The target was the protein N-acetyltransferase of the RimJ/RimL family.

Target sequence: MMLEPIHIEHAGLLVHSFRAEEIKGIGSVAEHVYDILSDEDTLRFLPEKRLSSVNDAETFLKGSLLRFHAGKNYLHFISNKKSGKVIGMIDVIPPETAMQHYDLKDYPYFIEFYLKASSGRKKVMSSVLPLFMEEVKRQRIRELAAITNRENIGAQKVLLRSGFDFRGSFDSLQDFYTIIFN

Starting minibinder: DAAEIIALATEIFLEMLRNGEATGDEVKIAFKRVLPEVFSPDEEEEQAAFYRRFEEEVREFEERR

Predicted complex (target, then binder):
């Protein structure tokens, strides 16, 4: 089963996958993604996601285009509708890919999200993530999991507001959250 | 236009194949999924032609390794 692209319009924001626009304008998207994944506040709890240049961001995006269409993970963008600027990302990681990264007894779908720090003041992720999750549910995915650092209070609040439940420690630094859809 | 976008996707996927960043199966799956996003539903023959050419490119690369 492969996830179909999710497309949401809400409160002047678009959540969307790769479209013809992003393929043609991959350099512009790369500038926005670099801005997100080189920001020290964004990277505080995700240092491994750091991009070193716009060129690295373009390589990341080329890989993400392939991985989305090969069913390896499903990167989506959060864009300001008026400016067209990408200000965040939501990634869906299927069980088969999660098995390559984690040592667990069961592998649900995982969700990761990233937001430019300045956008968090407007509760952007809290407003779009539940809508995104309704589309995930509509596509017959029954469970989502997330892992976040115990010190990342902002991410914890987003998860709890979106209906995730705390499930315990994942490792020495991180906690495990899940939501089960009825 | 559709042909331009497909040419860009082709270049990206074949580069990843040649660099060892993707397998032949992965790039064929991905290319097949991109086609209907770029072409309209009534362009099935064009999509099939593009897929056959891409599949040929992958096969030729794999035979030379």
């Amino acid at each position: 089963m492969m996830l179909e692209p999710i497309h949401i319009e809400h409160a002047g924001l678009l959540v969307h996958s790769f479209r013809a626009e992003e393929i043609k304008g991959i350099g512009s998207v790369a500038e926005h993604v670099y801005d997100i994944l080189s920001d020290e506040d964004t990277l505080r709890f995700l240092p491994e996601k750091r991009l070193s240049s716009v060129n690295d961001a373009e390589t990341f995006l080329k890989g993400s285009l392939l991985r989305f269409h090969a069913g390896k993970n499903y990167l989506h963008f959060i864009s300001n509708k008026k400016s067209g600027k990408v200000i965040g990302m939501i990634d869906v990681i299927p069980p088969e890919t999660a098995m390559q990264h984690y040592d667990l007894k069961d592998y649900p779908y995982f969700i990761e999200f990233y937001l430019k720090a300045s956008s968090g003041r407007k509760k952007v992720m809290s407003s779009v993530l539940p809508l995104f999750m309704e589309e995930v549910k509509r596509q017959r995915i029954r469970e989502l999991a997330a892992i976040t650092n115990r010190e990342n209070i902002g991410a914890q609040k987003v998860l709890l507001r979106s209906g995730f439940d705390f499930r315990g420690s994942f490792d020495s630094l991180q906690d495990f959250y899940t939501i089960i859809f009825n | 236009d559709a042909a331009e976008i497909i040419a860009l996707a082709t270049e990206i996927f074949l580069e990843m194949l040649r660099n060892g960043e993707a397998t032949g199966d992965e790039v064929k799956i991905a290319f097949k999924r991109v086609l209907p996003e770029v072409f309209s539903p009534d362009e099935e023959e064009e999509q099939a032609a593009f897929y056959r050419r891409f599949e040929e490119e992958v096969r030729e690369f794999e035979e030379r390794r």

All structures and changes in binding described here were computed, not measured.

The first mutant changed binder valine 34 to threonine. Val34, in helix 2, had packed against target His69. Predicted binding fell far behind that of the reference, the best design so far and at this point the starting one. Thr34 only grazed target Ile23 and His69. Nearby, binder Ala30 lost His69, and Arg33 traded its hydrogen bond with the backbone of target Leu3 for one with that of His69. Threonine is close to valine in size, so its polar hydroxyl was the likely problem.

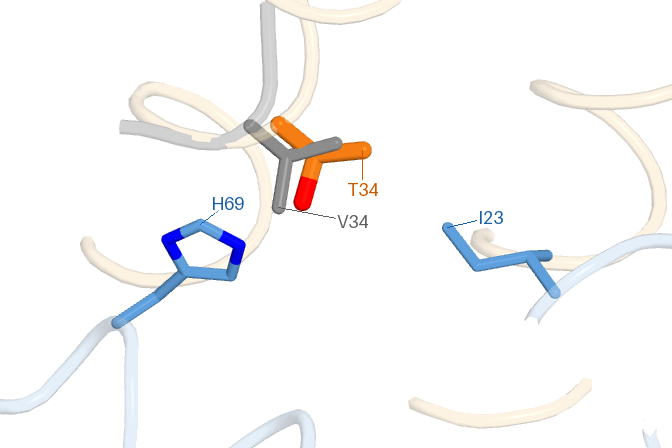
Valine 34 to threonine beside target Ile23 and His69, with the old side chain gray, the new one orange and target residues blue. The close-ups each come from a single predicted structure, whose polar contacts are dashed; the text goes by what most predictions agree on, which may be fewer bonds.

The next mutant combined phenylalanine 13 to isoleucine with arginine 33 to histidine. Phe13, in helix 1, had rested on target Leu65 and Leu66, while Arg33 had touched Met2 and His69 and hydrogen-bonded to the Leu3 backbone. With both made, the binder was expected to grip far more loosely than the reference. No reliable bound arrangement emerged. Both new side chains had less reach, but either could have been responsible.

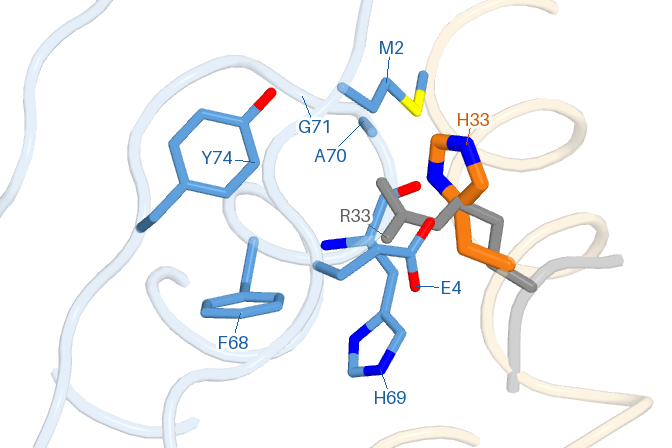
Arginine 33 to histidine, overlaid on the reference pose near target Met2, Phe68 and His69.

Glutamate 55 to arginine altered a helix 3 residue with no lasting target contact. Modelled engagement of the target intensified, and this mutant became the reference. Arg55 also stayed clear of the target, so contacts did not explain the gain. Reversing a charge on this acidic binder may have helped indirectly.

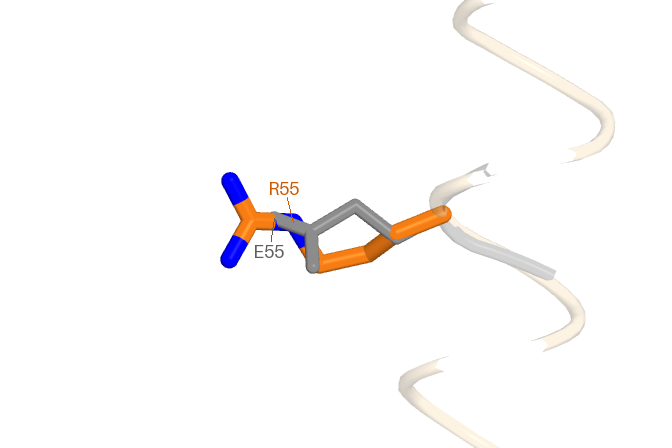
Glutamate 55 to arginine, with no target residue close enough to show.

Phenylalanine 13 to asparagine was paired with valine 27 to methionine. Phe13 had covered target Leu65 and Leu66, and Val27, in helix 2, had also met Leu66. Judged against the reference, the pair greatly diminished predicted binding. The complex could not be modelled with confidence. Small, polar asparagine would cover leucines poorly, and methionine might have crowded the site, though their effects could not be separated.

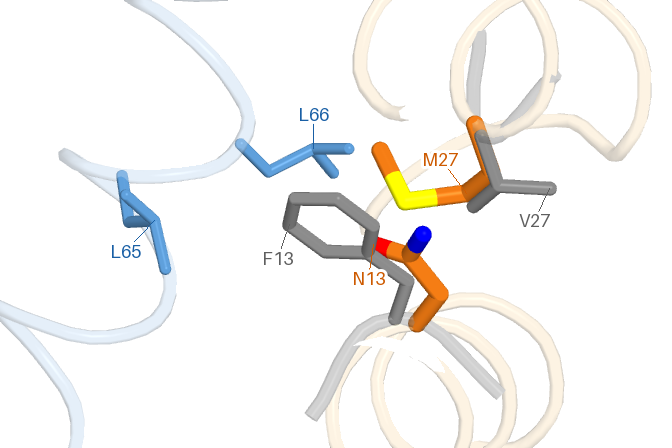
Phenylalanine 13 to asparagine and valine 27 to methionine, overlaid on the reference pose by target Leu65 and Leu66.

Isoleucine 12 to glutamate replaced a helix 1 residue lying against target Lys62. Computed binding trailed that of the reference by a wide margin. No dependable binding geometry was found. Although glutamate can pair with lysine, this position probably needed a nonpolar surface against the lysine's hydrocarbon stem.

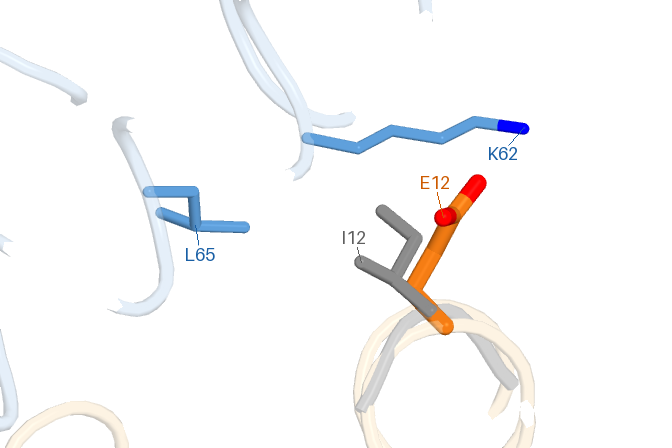
Isoleucine 12 to glutamate, overlaid on the reference pose near target Lys62 and Leu65.

Alanine 9 to valine came together with valine 27 to serine. Ala9, in helix 1, had made no regular target contact, and Val27 had leaned on target Leu66. The resulting binder was predicted to hold on more tightly, and it became the reference, retaining Arg55. Val9 reached target Ile23, which binder Ile5 no longer touched, and Ser27 only brushed Leu66. Binder Glu15 gained contact with Lys62, and Ala22 with Leu66. Added nonpolar bulk at 9 or extra room at 27 may have improved the fit, but neither was tested alone.

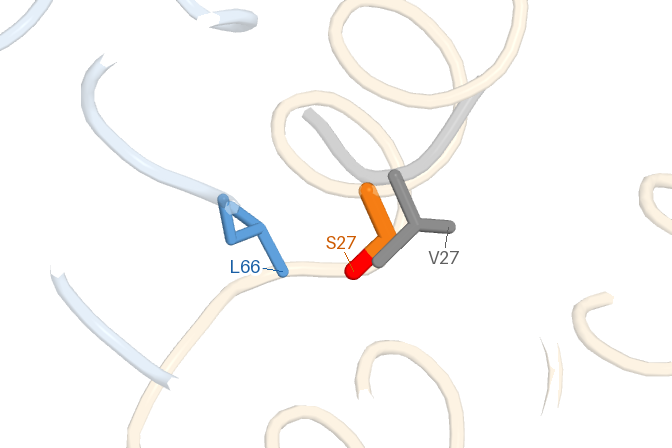
Valine 27 to serine beside target Leu66.

Proline 36 to alanine changed a helix 2 residue that did not engage the target. Predicted engagement remained essentially unchanged, and the reference was kept. Ala36 made no contact either, and the proline's rigidity was apparently dispensable.

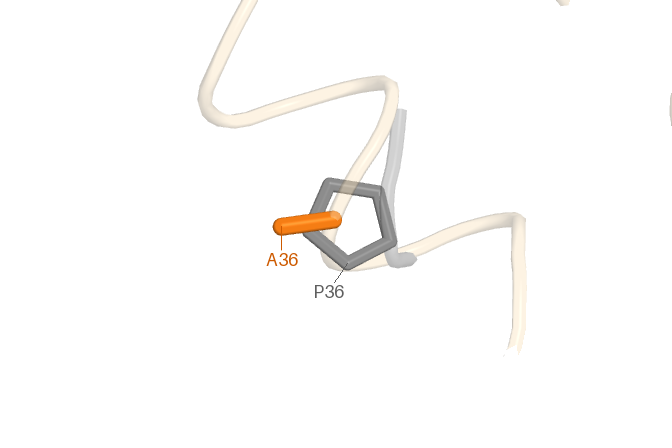
Proline 36 to alanine, with no target residue nearby.

Isoleucine 6 to methionine affected a helix 1 position without a persistent target partner. Relative to the reference, it conferred no clear change in computed binding and was not adopted. The longer, more flexible side chain found no partner either.

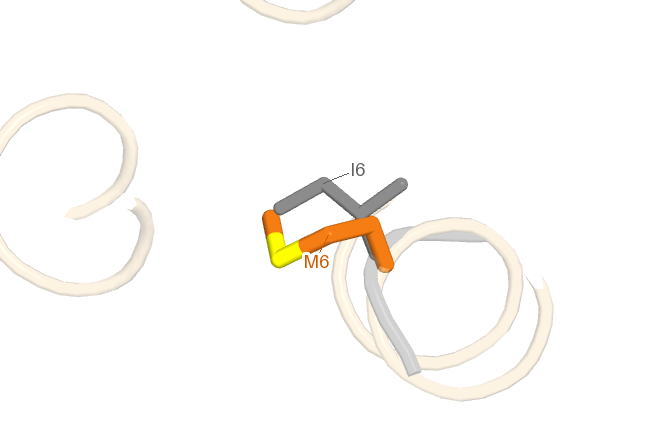
Isoleucine 6 to methionine, with no target residue in range.

Alanine 7 to asparagine, in helix 1, was combined with glutamate 21 to aspartate, in the following loop. Neither original residue had a stable target contact. Predicted binding resembled that of the reference, which stayed in place. Both replacements remained off the interface, probably explaining the tolerance.

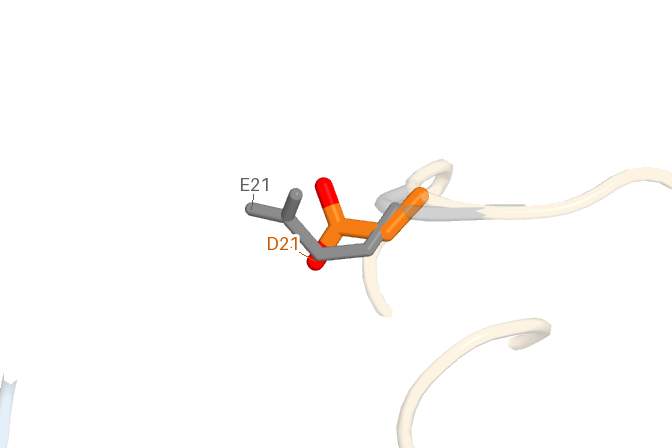
Glutamate 21 to aspartate, with no target residue close enough to draw.

Another mutant joined isoleucine 5 to valine with tyrosine 51 to phenylalanine. Ile5, in helix 1, had packed against target Ala20 and Lys24, whereas Tyr51, in helix 3, had no consistent contact. The binder was expected to grip about as tightly as before, so neither substitution was kept. Val5 touched Ile23 instead, and Phe51 stayed off the target. One nonpolar contact may simply have replaced another.

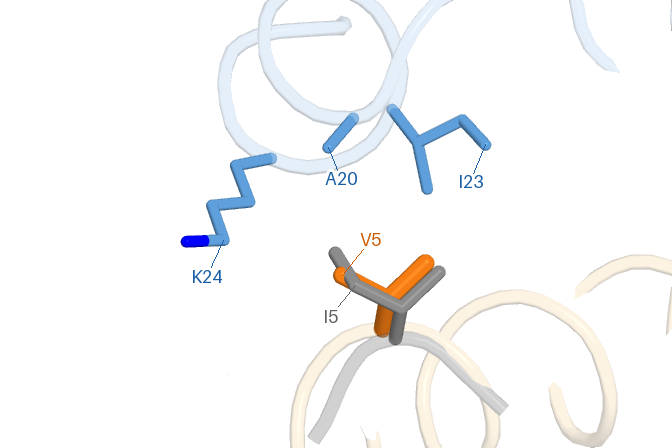
Isoleucine 5 to valine near target Ala20, Ile23 and Lys24.

Glutamate 26 to glutamine was made alongside serine 27 to leucine. In helix 2, Glu26 had formed a salt bridge with target Lys72, and Ser27 had skimmed Leu66. Modelled engagement waned sharply. Neutral Gln26 lost the bridge and barely reached Leu66. Leu27 packed against Leu66, but binder Ala22 lost that residue, Glu15 lost Lys62 and Met16 lost Gly63. The missing charge, a bulky leucine wedging the surfaces apart, or both could have accounted for this.

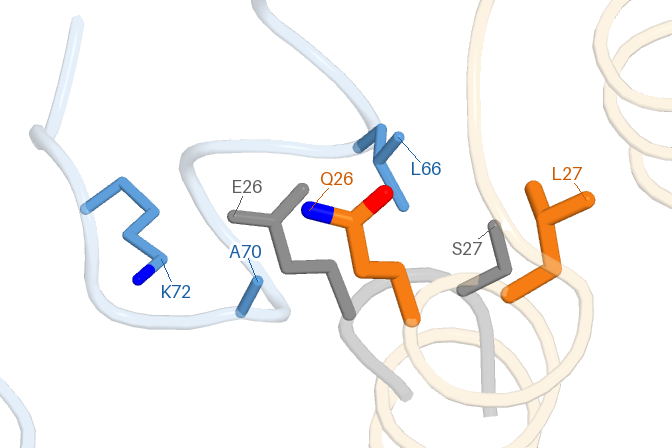
Glutamate 26 to glutamine and serine 27 to leucine near target Leu66, Ala70 and Lys72.

Isoleucine 12 to glutamate was then combined with alanine 30 to valine. Ile12 now lay against target Lys62 and Leu65, and Ala30, in helix 2, against Leu66, His69 and Ala70. Compared with the reference, the pair conferred much poorer predicted binding. No credible docked structure resulted. Glu12 had done similar damage alone, so this said little about Val30.

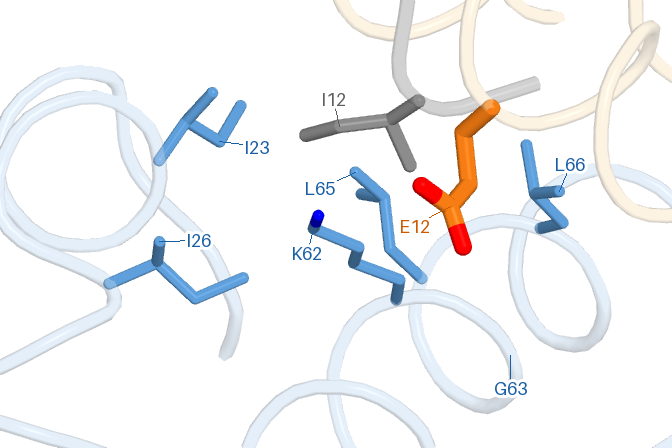
Isoleucine 12 to glutamate near target Lys62, Leu65 and Leu66.

Glutamate 21 to aspartate was also tried alone, at the loop position lacking a target partner. Computed binding was comparable to that of the reference, which was retained. Asp21 kept the charge and still made no lasting contact, consistent with the earlier paired result.

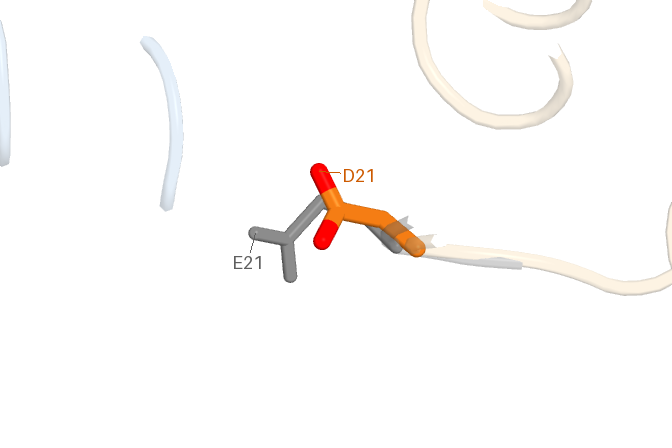
Glutamate 21 to aspartate on its own, with no target residue in view.

Alanine 30 to leucine enlarged the residue nestled among target Leu66, His69 and Ala70. Once it was made, the binder was predicted to grip far more loosely than the reference. Its placement on the target became uncertain. Helix 2 probably approached too closely here to admit more than a small side chain.

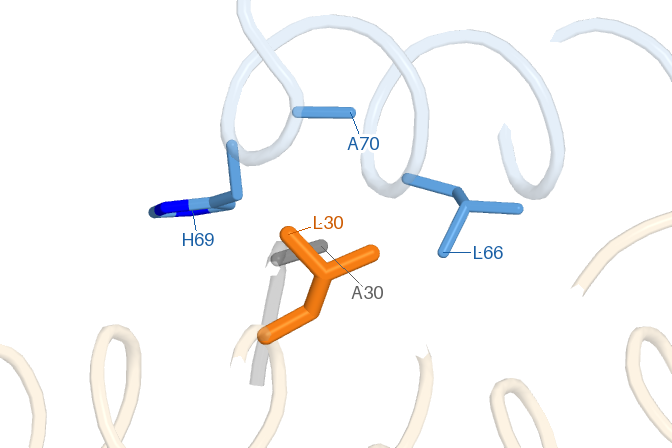
Alanine 30 to leucine against target Leu66, His69 and Ala70.

Methionine 16 to glutamine changed a helix 1 residue spanning target Lys62, Gly63 and Leu66. Predicted engagement persisted at about the same level, and the reference stood. Gln16 kept the same partners, although binder Glu15 lost Lys62. Similar length and flexibility seemed to matter more here than polarity.

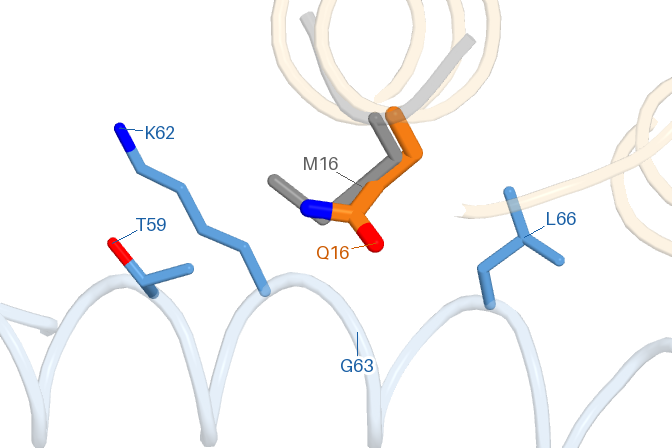
Methionine 16 to glutamine near target Lys62, Gly63 and Leu66.

Isoleucine 5 to leucine was paired with alanine 30 to glutamine. Ile5 had contacted target Ala20 and Lys24, and Ala30 had fitted against Leu66, His69 and Ala70. Against the reference, modelled binding was greatly diminished. No trustworthy complex was obtained. Crowding by Gln30 would match the Leu30 result, though a contribution from Leu5 could not be excluded.

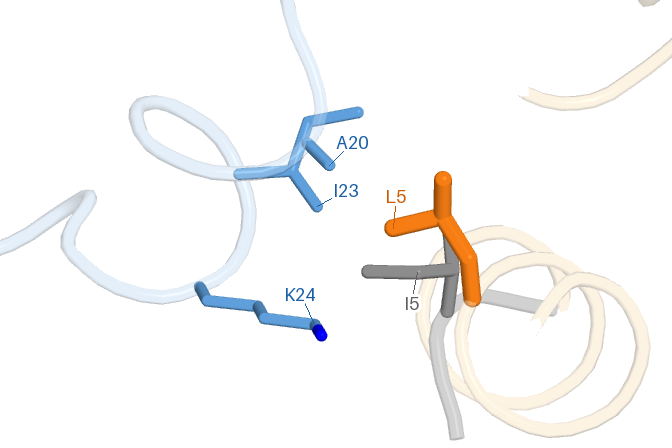
Isoleucine 5 to leucine near target Ala20, Ile23 and Lys24.

Glutamate 15 to methionine replaced a helix 1 residue that both packed against target Lys62 and formed a salt bridge with it. Predicted binding resembled that of the reference, and the substitution was not kept. Met15 preserved the packing without the charge, suggesting that this bridge added little.

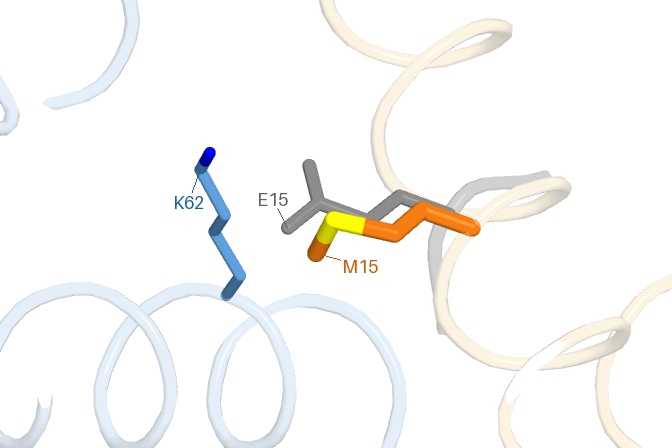
Glutamate 15 to methionine beside target Lys62.

The best design overall carried alanine 9 to valine, valine 27 to serine and glutamate 55 to arginine. It had a confidently modelled interface and was predicted to bind better than the starting design.

Final sequence: DAAEIIALVTEIFLEMLRNGEATGDESKIAFKRVLPEVFSPDEEEEQAAFYRRFREEVREFEERR

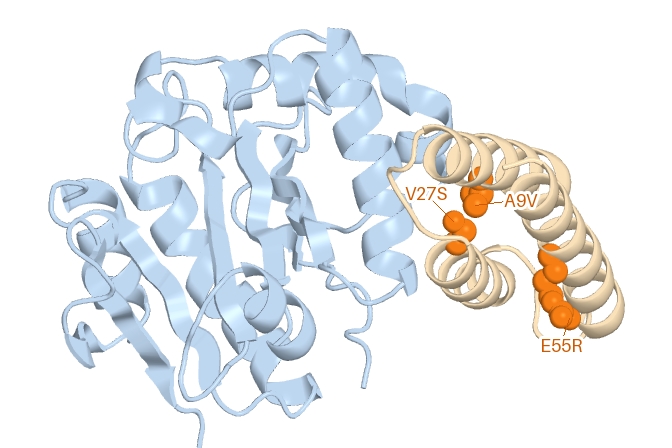
The final complex, with the target pale blue, the binder pale orange and the substituted side chains as orange spheres.

The predictions favored a binder whose first two helices covered the target surface from Ala20 to Lys24 and from Lys62 to Lys72. In helix 1, that meant nonpolar residues at 5, 8 and 9 near target Ile23 and Lys24, isoleucine rather than glutamate at 12, and Phe13 over Leu65 and Leu66, although Phe13 was only replaced in double mutants. Position 15 accepted glutamate or methionine, and 16 methionine or glutamine.

In helix 2, the predictions favored tiny Ala30 and nonpolar Val34 against target His69. On evidence from paired substitutions, they also favored a small residue at 27 and keeping Glu26 opposite Lys72 and Arg33 beside Met2 and His69. The salt bridge from binder Glu4 to target Lys24 and the hydrogen bond from Glu37 to His69 were present but untested. Away from the interface, Arg55 was preferred, while 6, 7, 21, 36 and 51 tolerated the changes tried. The clearest things to avoid were a negative charge at 12, bulk at 30 and a hydroxyl at 34.